# Mutations in an antibody Fv against a ComN-like regulator

The starting design was an antibody Fv, with a heavy chain (HC) and a light chain (LC), modelled against a ComN-like post-transcriptional regulator from Bacillaceae.

Target sequence: MTAHPYERWHSTLYPFLVSKMEELQLLGYPEATTAEVWSYLLHKKWKKPKEDVFLHQLVQDVMSVSVSGYMTFLTVEAYKAPAFDLKGLT

Starting design: VH: EVQLVESGGGLVQPGGSLRLSCAASGFLFSRVLIHWVRQAPGKGLEWVASINLRTGSTSYADSVKGRFTISADTSKNTAYLQMNSLRAEDTAVYYCARDYYSEFGGIILYANLLAYWGQGTLVTVSS VL: DIQMTQSPSSLSASVGDRVTITCRASQSIIFLLAWYQQKPGKAPKLLIYSLNTLLSGVPSRFSGSRSGTDFTLTISSLQPEDFATYYCQQYSSDPVTFGQGTKVEIK

Here is the predicted structure of the unmutated complex.
Amino acid sequence: MTAHPYERWHSTLYPFLVSKMEELQLLGYPEATTAEVWSYLLHKKWKKPKEDVFLHQLVQDVMSVSVSGYMTFLTVEAYKAPAFDLKGLT
Amino acid sequence: EVQLVESGGGLVQPGGSLRLSCAASGFLFSRVLIHWVRQAPGKGLEWVASINLRTGSTSYADSVKGRFTISADTSKNTAYLQMNSLRAEDTAVYYCARDYYSEFGGIILYANLLAYWGQGTLVTVSS
Amino acid sequence: DIQMTQSPSSLSASVGDRVTITCRASQSIIFLLAWYQQKPGKAPKLLIYSLNTLLSGVPSRFSGSRSGTDFTLTISSLQPEDFATYYCQQYSSDPVTFGQGTKVEIK
């Protein structure tokens, strides 16, 4: 799979990912991680990345991640995960 | 070495016009944002206008909309600020500045951080 | 537009003094604040961005901090070359806006 073009800017956006993660944890989701926030952004908000972007626009996207959108994304991704088939191994 | 050199400032009467130039060197002129920022004597900094040299997109402060036009000639590595209907409050040193940016995979991220500045050119609007 | 209010407008200090300059944003700008230094007759120079990231060549005596929408530039031990005017700038929202400046003068 081709890497998302915004992957390069993870380190640039990391302080804002931490800020969003901490907001989610404060709102009752103590297992929230920066990796899950990042995955949500790459797969949902930035599904069609733009060629010319401003830093403040990407930061606004990070800070606008809603609890409902984040949780819906995590629920859908968990449902899509392939079942681990232990019986195929025996 | 990145260099920006402004020119074209001077004394002009209210209602008059001036054209400022910003000659650039030491970087690829076709990939950056160029900004004009002004500073009235003894006062602070005010952003005036920007041009995206890759797309041609422009933006302006409300205080200058309809009166000022930013443009560029990439063959001359020069940006311009055409100032019309000048007022006393337009009196300032005008700086051109280049944005920080990051480029990867054909995508450019602009920071709106003014990394490189010219030395400025003074515009005085006085009767 | 986001308004940036700097204080004080000027201060007098001696070499070796600890100097603090405050900048308040009219609304949240998260960490998207920069500090510029400007000496008489010169263009501004970017010192700090993203709250406390120093540009290459900026001395470690410069630091930035935040409390809510109040931002502080600190010079831990003022040097002769630090007498200048300092500006904050937000880049969280268009248009970018600057504080009105703080002049640091020799006592």

Numbering runs sequentially along each chain rather than by an antibody scheme, and residues without an HC or LC label belong to the target. All structures and changes in binding were computed, not measured.

CDR-H3 formed the center of the interface. The backbone of HC Ile108 and HC Tyr110 hydrogen-bonded along the target segment from Glu51 to Leu55, while HC Leu109 sat among hydrophobic side chains. HC Arg54 paired with the acidic Glu51 and Asp52, and CDR-L1 covered the helical surface around Phe16. Each step was compared with its parent, the best design up to that point.

## Step 1: HC Asn112Gly

HC Asn112, which lay against Phe54, was replaced by glycine. The mutation weakened predicted binding and was dropped. The variant could not be placed reliably, perhaps because glycine removed the contact and loosened the loop.

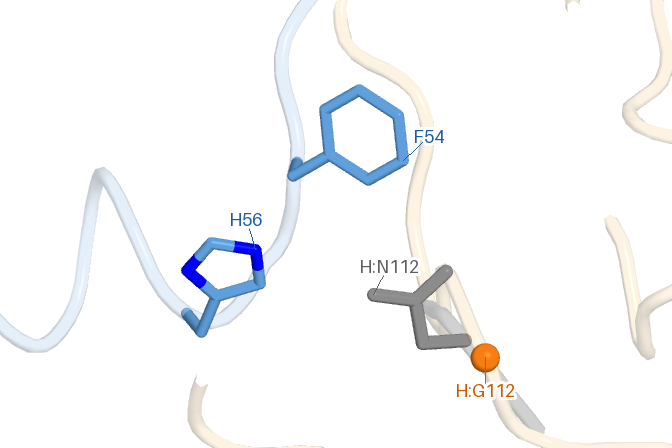
HC Asn112Gly laid onto the parent's pose, with the old side chain in gray, the new residue in orange and target Phe54 and His56 in blue. Here and below, any dashes link polar atoms that lie close in one sampled model; the description keeps to bonds found in a majority of the models.

## Step 2: HC Ser102Glu/Ile108Arg/Tyr110Phe

HC Ser102 hydrogen-bonded to Trp9, while HC Ile108 and HC Tyr110 made the backbone pairing, the latter also contacting Asp52 and Phe54. The triple mutation was predicted to enhance affinity and became the parent.

HC Glu102 kept the bond to Trp9 and added a salt bridge to Arg8. The backbone pairing survived, and HC Phe110 held the same contacts without a hydroxyl. Elsewhere, HC Asn52 gained a hydrogen bond to Asp52 and LC Tyr91 reached Leu55, while HC Asn112 and CDR-L1 lost some contact. Better charge complementarity may explain the gain, but no mutation was tested alone.

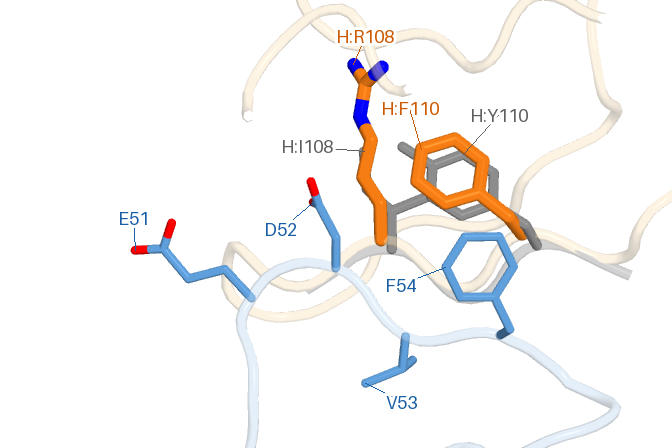
HC Tyr110Phe and HC Ile108Arg beside target Glu51, Asp52, Val53 and Phe54.

## Step 3: HC Arg108Pro/Leu109Phe

HC Arg108 bonded through its backbone to Glu51 and Val53, and HC Leu109 was surrounded by Trp9, Val53, Phe54, Leu55 and Leu58. In silico, the pair of mutations lowered affinity sharply and was discarded. No dependable pose emerged. Proline lacks the amide hydrogen needed for strand pairing, and phenylalanine may have crowded the pocket, so either could be responsible.

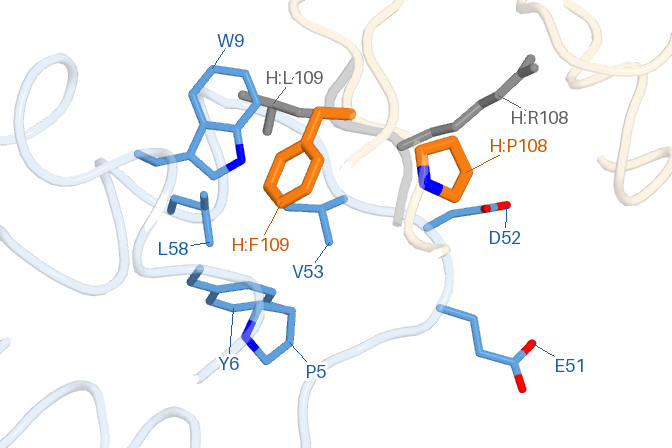
HC Leu109Phe and HC Arg108Pro with target Trp9, Glu51, Val53 and Leu58.

## Step 4: HC Leu33Phe/Phe104Ile/Leu109Phe

HC Leu33 touched Phe54, HC Phe104 lay against Arg8, and HC Leu109 filled the hydrophobic pocket. The computed effect of changing all three was strongly unfavorable, so the parent stood. The binding mode became uncertain. HC Leu109Phe, shared with the previous step, was a plausible cause but was not isolated.

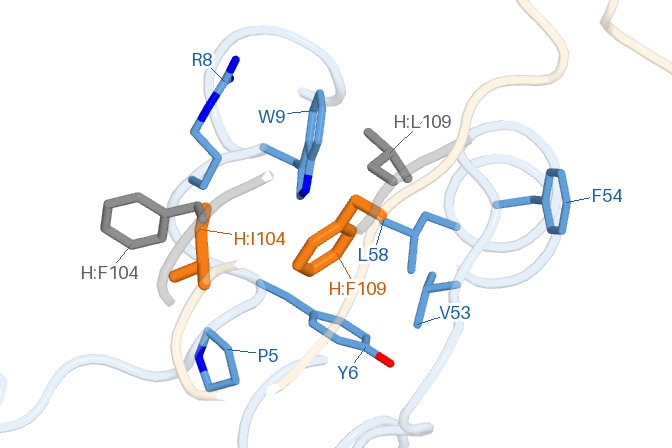
HC Leu109Phe and HC Phe104Ile near target Arg8, Trp9, Val53 and Leu58.

## Step 5: HC Leu109Gly/LC Asp94Ile

The pocket residue HC Leu109 was mutated together with LC Asp94, which rested against His56. Given these mutations, binding was expected to be greatly diminished, and neither was kept. The complex could not be modelled with confidence. Glycine probably left the pocket empty, although the LC mutation may have contributed.

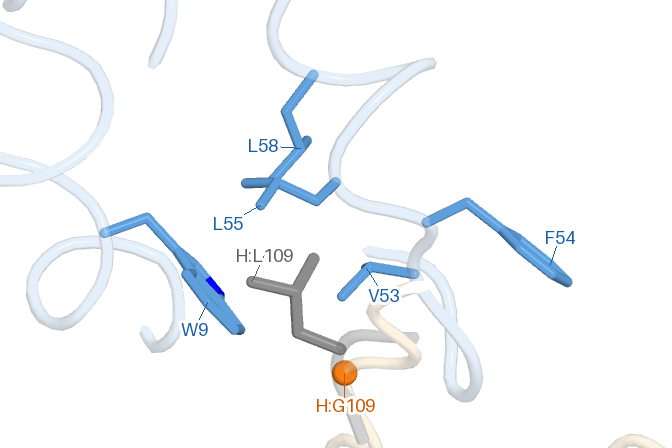
HC Leu109Gly among target Trp9, Val53, Phe54, Leu55 and Leu58.

## Step 6: HC Leu109Ile

HC Leu109, in its pocket beside Trp9 and Leu58, was exchanged for its isomer. Introduced alone, isoleucine severely impaired predicted binding and was rejected. No trustworthy pose was available to show why. Isoleucine matches leucine in size and is similarly hydrophobic but branches nearer the backbone, which suggests that this site selects for shape.

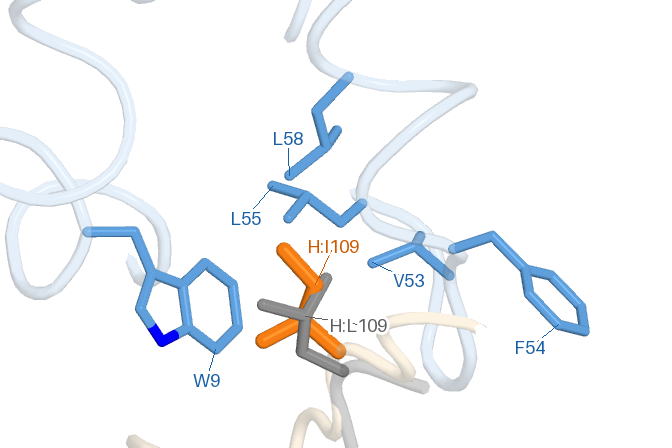
HC Leu109Ile among target Trp9, Val53, Phe54, Leu55 and Leu58.

## Step 7: HC Ala111Pro/LC Phe31Ile

HC Ala111 only grazed Leu55, and LC Phe31 leaned on Pro15. The two mutations greatly weakened modelled binding, leaving the parent in place. The variant had no well-defined placement. Proline may have distorted the backbone next to the paired strand, or isoleucine may have fitted Pro15 less well than a flat ring.

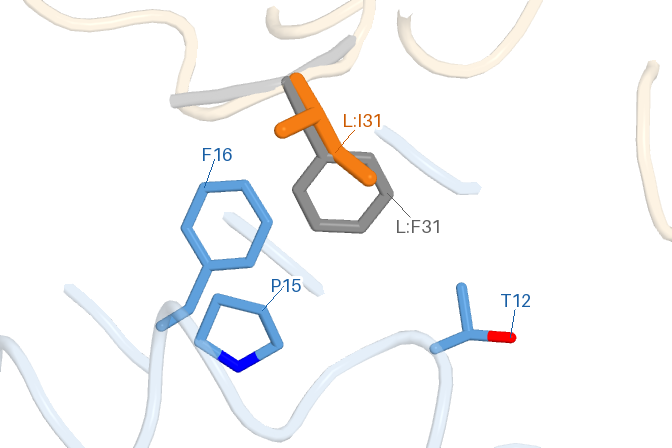
LC Phe31Ile laid onto the parent's pose, near target Thr12, Pro15 and Phe16.

## Step 8: HC Gly106Ser/LC Ile30Met

HC Gly106 lay just within reach of Glu51, and LC Ile30 contacted Pro15 and Phe16. The variant was predicted to roughly preserve affinity and did not replace the parent. HC Ser106 remained marginal, while LC Met30 kept Phe16 but lost Pro15. Both positions appeared to tolerate modest changes.

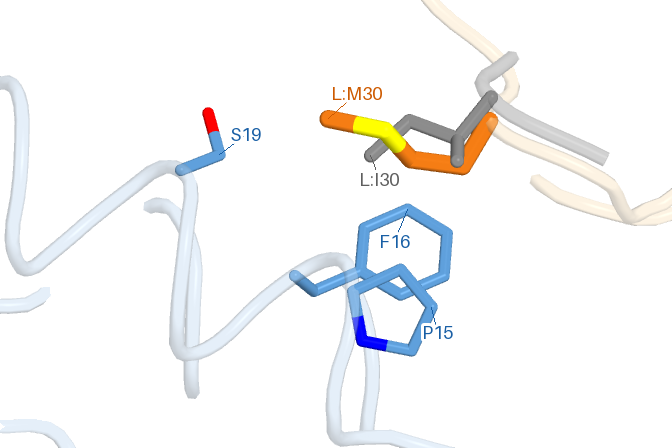
LC Ile30Met with target Pro15, Phe16 and Ser19.

## Step 9: HC Ile107Trp

HC Ile107, which nestled against Pro5, Tyr6, Trp9 and Glu51, became tryptophan. In silico, affinity fell steeply, and the mutation was dropped. The new contacts could not be assigned reliably. The broad fused rings of tryptophan may not have fitted between the target's helix and loop.

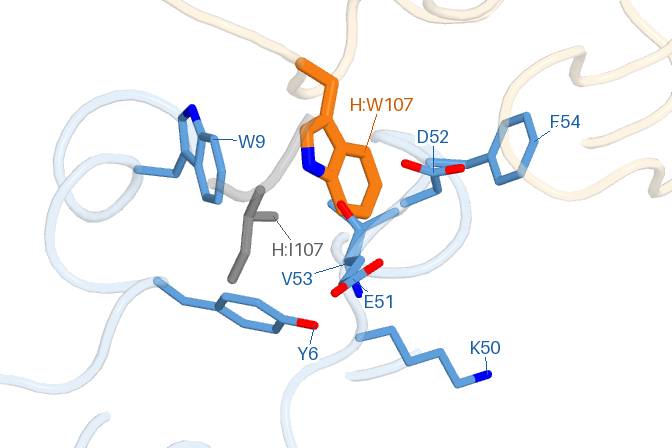
HC Ile107Trp laid onto the parent's pose, near target Tyr6, Trp9, Lys50 and Glu51.

## Step 10: HC Phe104Asn/Leu109Ile/Asn112Ser

HC Phe104 contacted Arg8, HC Leu109 occupied the pocket, and HC Asn112 now only brushed Phe54 and His56. The predicted effect was highly unfavorable, and the parent was retained. No credible pose was found. HC Leu109Ile had caused a large loss alone, so this step revealed little about the other two mutations.

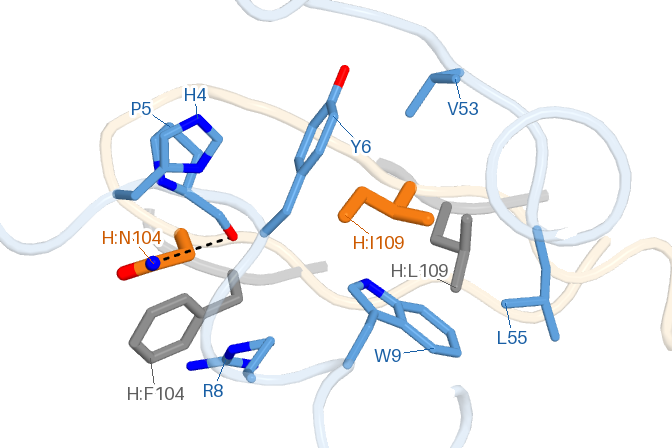
HC Leu109Ile and HC Phe104Asn near target Arg8, Trp9, Val53 and Leu55.

## Step 11: HC Arg54Trp/LC Ser92Gly

HC Arg54 formed salt bridges with Glu51 and Asp52, while LC Ser92 skirted Phe16, His56 and Val59. With both mutated, binding was expected to be diminished, and the variant was set aside. HC Trp54 made only glancing contact with the acidic pair, as did LC Gly92 with His56, and several neighboring contacts shifted. Loss of the salt bridges was the likeliest cause, though it was not tested separately.

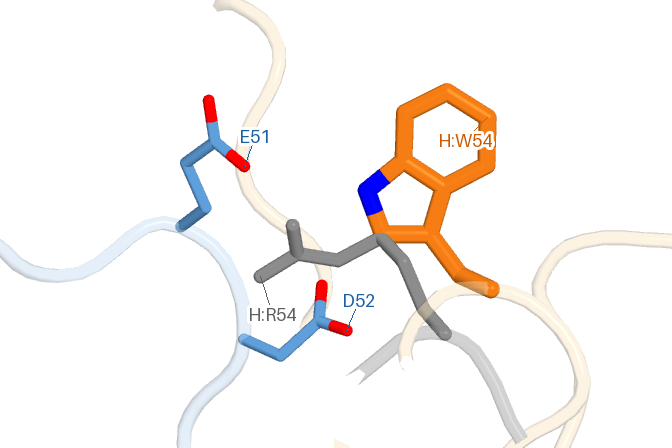
HC Arg54Trp beside target Glu51 and Asp52.

## Step 12: HC Ala111Tyr

HC Ala111, which scarcely reached Leu55, was replaced by tyrosine. Introduced into the parent, this mutation greatly improved predicted binding and was carried forward. HC Tyr111 settled against Leu55, LC Leu32 gained contact with Val59, and LC Asp94 lost contact with His56. The ring probably filled space that the small methyl group had left open, burying more hydrophobic surface.

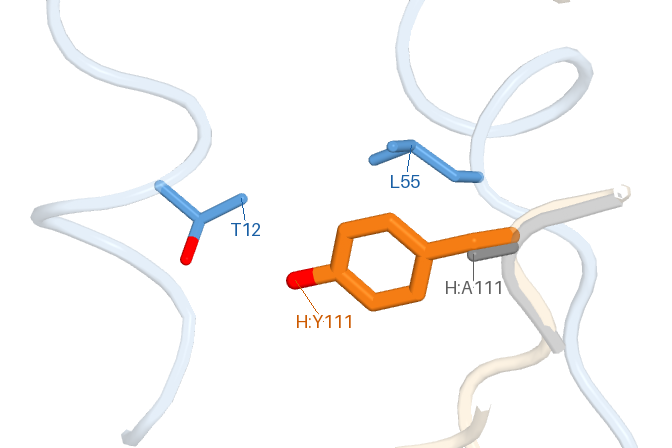
HC Ala111Tyr with target Thr12 and Leu55.

## Step 13: HC Asn52Ser/LC Phe31Ile/LC Leu32Val

HC Asn52 hydrogen-bonded to Asp52, LC Phe31 touched Pro15, and LC Leu32 contacted Phe16 and Val59. The mutations markedly weakened computed binding and were not kept. The pose became unreliable. All three side chains were smaller and may have fallen short of their partners, but their separate effects were unresolved.

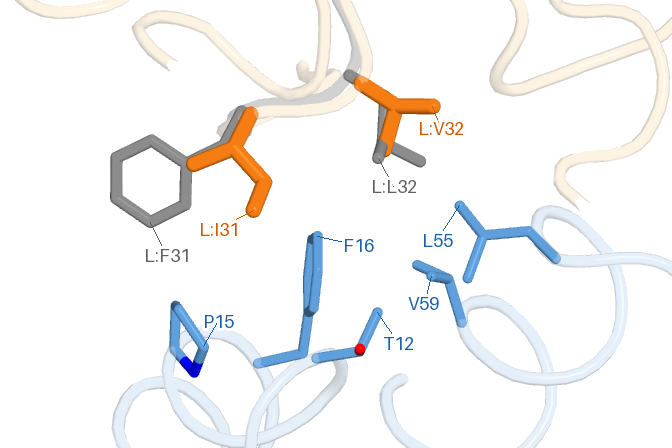
LC Leu32Val and LC Phe31Ile laid onto the parent's pose, near target Pro15, Phe16 and Val59.

## Step 14: HC Arg31Met/Ile107Tyr

In the parent, HC Arg31 formed a salt bridge with Asp52, and HC Ile107 contacted Pro5, Tyr6, Trp9 and Glu51. The double mutation was predicted to enhance affinity and became the new parent.

HC Met31 made no lasting contact. HC Tyr107 gave up Tyr6 but extended to Pro49 and Lys50. HC Glu102 gained a hydrogen bond to Thr12, LC Leu32 and LC Asp94 engaged His56, and HC Leu109 lost Phe54. Tyrosine, narrower than tryptophan, may have fitted along the target loop well enough to outweigh the lost salt bridge, although neither mutation was isolated.

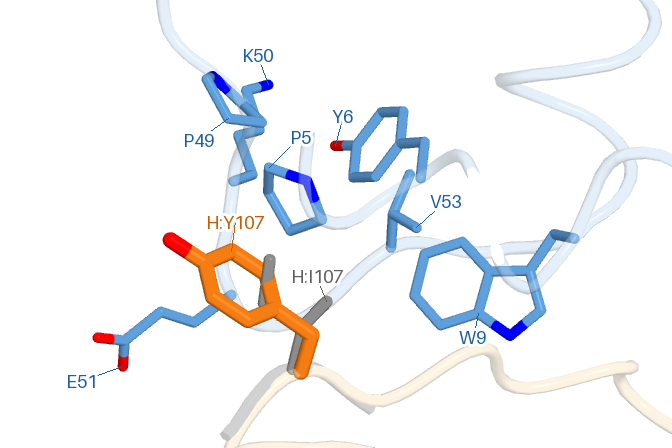
HC Ile107Tyr with target Pro5, Trp9, Pro49, Lys50 and Glu51.

## Step 15: HC Leu109Trp

HC Leu109, enclosed by Trp9, Val53, Leu55 and Leu58, became tryptophan. In silico, this lowered affinity drastically, and leucine was retained. The variant could not be positioned with any certainty, presumably because the indole was too large for the pocket.

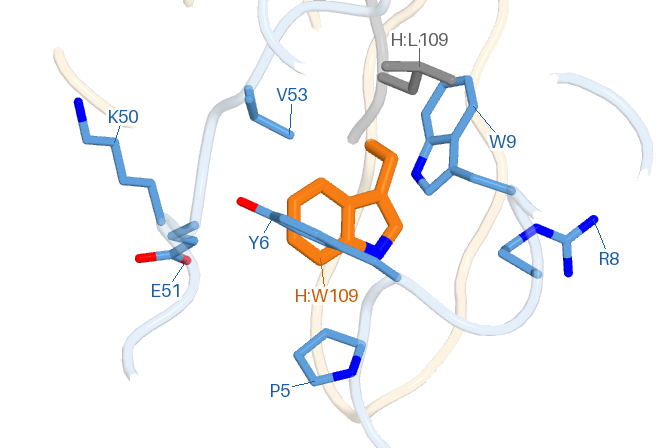
HC Leu109Trp near target Pro5, Tyr6, Trp9 and Val53.

## Step 16: HC Phe104Trp

HC Phe104, which lay against Arg8, was enlarged to tryptophan. The computed effect was essentially neutral, and the parent stayed. HC Trp104 also rested on Arg8, suggesting that either aromatic face served and that extra ring area added little.

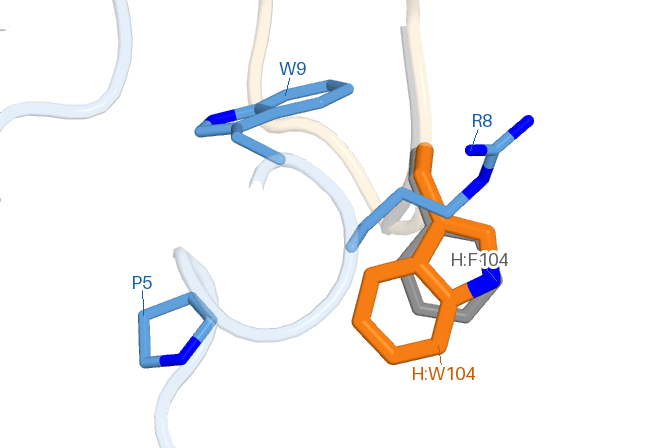
HC Phe104Trp with target Pro5, Arg8 and Trp9.

## Step 17: HC Phe110Ile/HC Asn112Tyr/LC Leu32Gln

HC Phe110 contacted Asp52 and Phe54, HC Asn112 touched Phe54, and LC Leu32 met Phe16, Leu55, His56 and Val59. Given the three mutations, binding was expected to be much diminished, and they were discarded.

Both HC positions kept their contacts, including the backbone pairing. LC Gln32 retained only Val59, and hydrogen bonds to Thr12 and His56 disappeared elsewhere. A polar amide probably suited this largely hydrophobic patch poorly, though the HC mutations may have shared the cost.

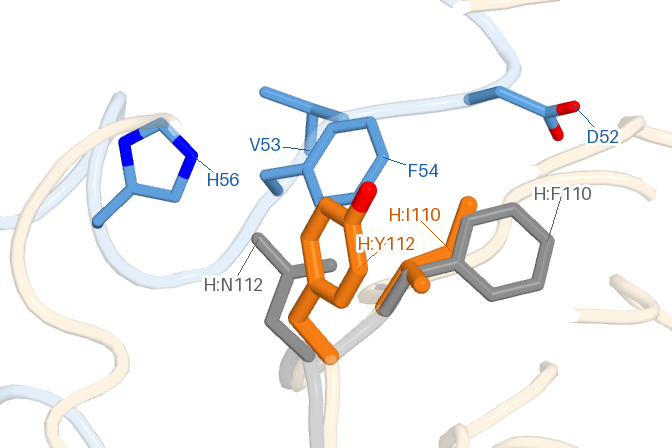
HC Phe110Ile and HC Asn112Tyr beside target Asp52, Val53, Phe54 and His56.

## The final design

The best design came from step 14 and was predicted to bind far better than the start, with a confidently modelled interface. It carried HC Arg31Met/Ser102Glu/Ile107Tyr/Ile108Arg/Tyr110Phe/Ala111Tyr and an unchanged LC.

Final design: VH: EVQLVESGGGLVQPGGSLRLSCAASGFLFSMVLIHWVRQAPGKGLEWVASINLRTGSTSYADSVKGRFTISADTSKNTAYLQMNSLRAEDTAVYYCARDYYEEFGGYRLFYNLLAYWGQGTLVTVSS VL: DIQMTQSPSSLSASVGDRVTITCRASQSIIFLLAWYQQKPGKAPKLLIYSLNTLLSGVPSRFSGSRSGTDFTLTISSLQPEDFATYYCQQYSSDPVTFGQGTKVEIK

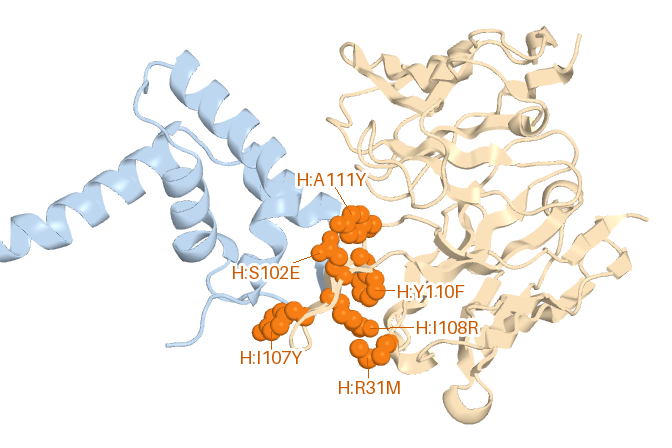
The final complex, with the target in pale blue, the binder in pale orange and side chains that differ from the start as orange spheres.

## What the predictions favored

The predictions favored a CDR-H3 whose backbone at HC 108 and HC 110 paired with the target strand, anchored by leucine at HC 109. Tyrosine at HC 111, against Leu55, gave the clearest gain. Tyrosine at HC 107, along the Pro49 to Glu51 loop, and glutamate at HC 102, bonded to Trp9 and Thr12, belonged to favorable combinations. Either phenylalanine or tryptophan at HC 104 suited Arg8.

Around this core, the acidic Glu51 and Asp52 were best met by positive or polar partners, namely HC Arg54, HC Asn52 and HC Arg108, which bridged to Asp52 in the final model. The surface around Phe16 and Val59 favored hydrophobic residues at LC 30 to 32.

The predictions argued most strongly against replacing HC Leu109, even with isoleucine, and against tryptophan at HC 107. Glycine at HC 112 was also unfavorable. Combined mutations gave less direct warnings against proline in or beside the paired strand, loss of the charge at HC 54, and smaller or polar side chains at LC 31 and LC 32.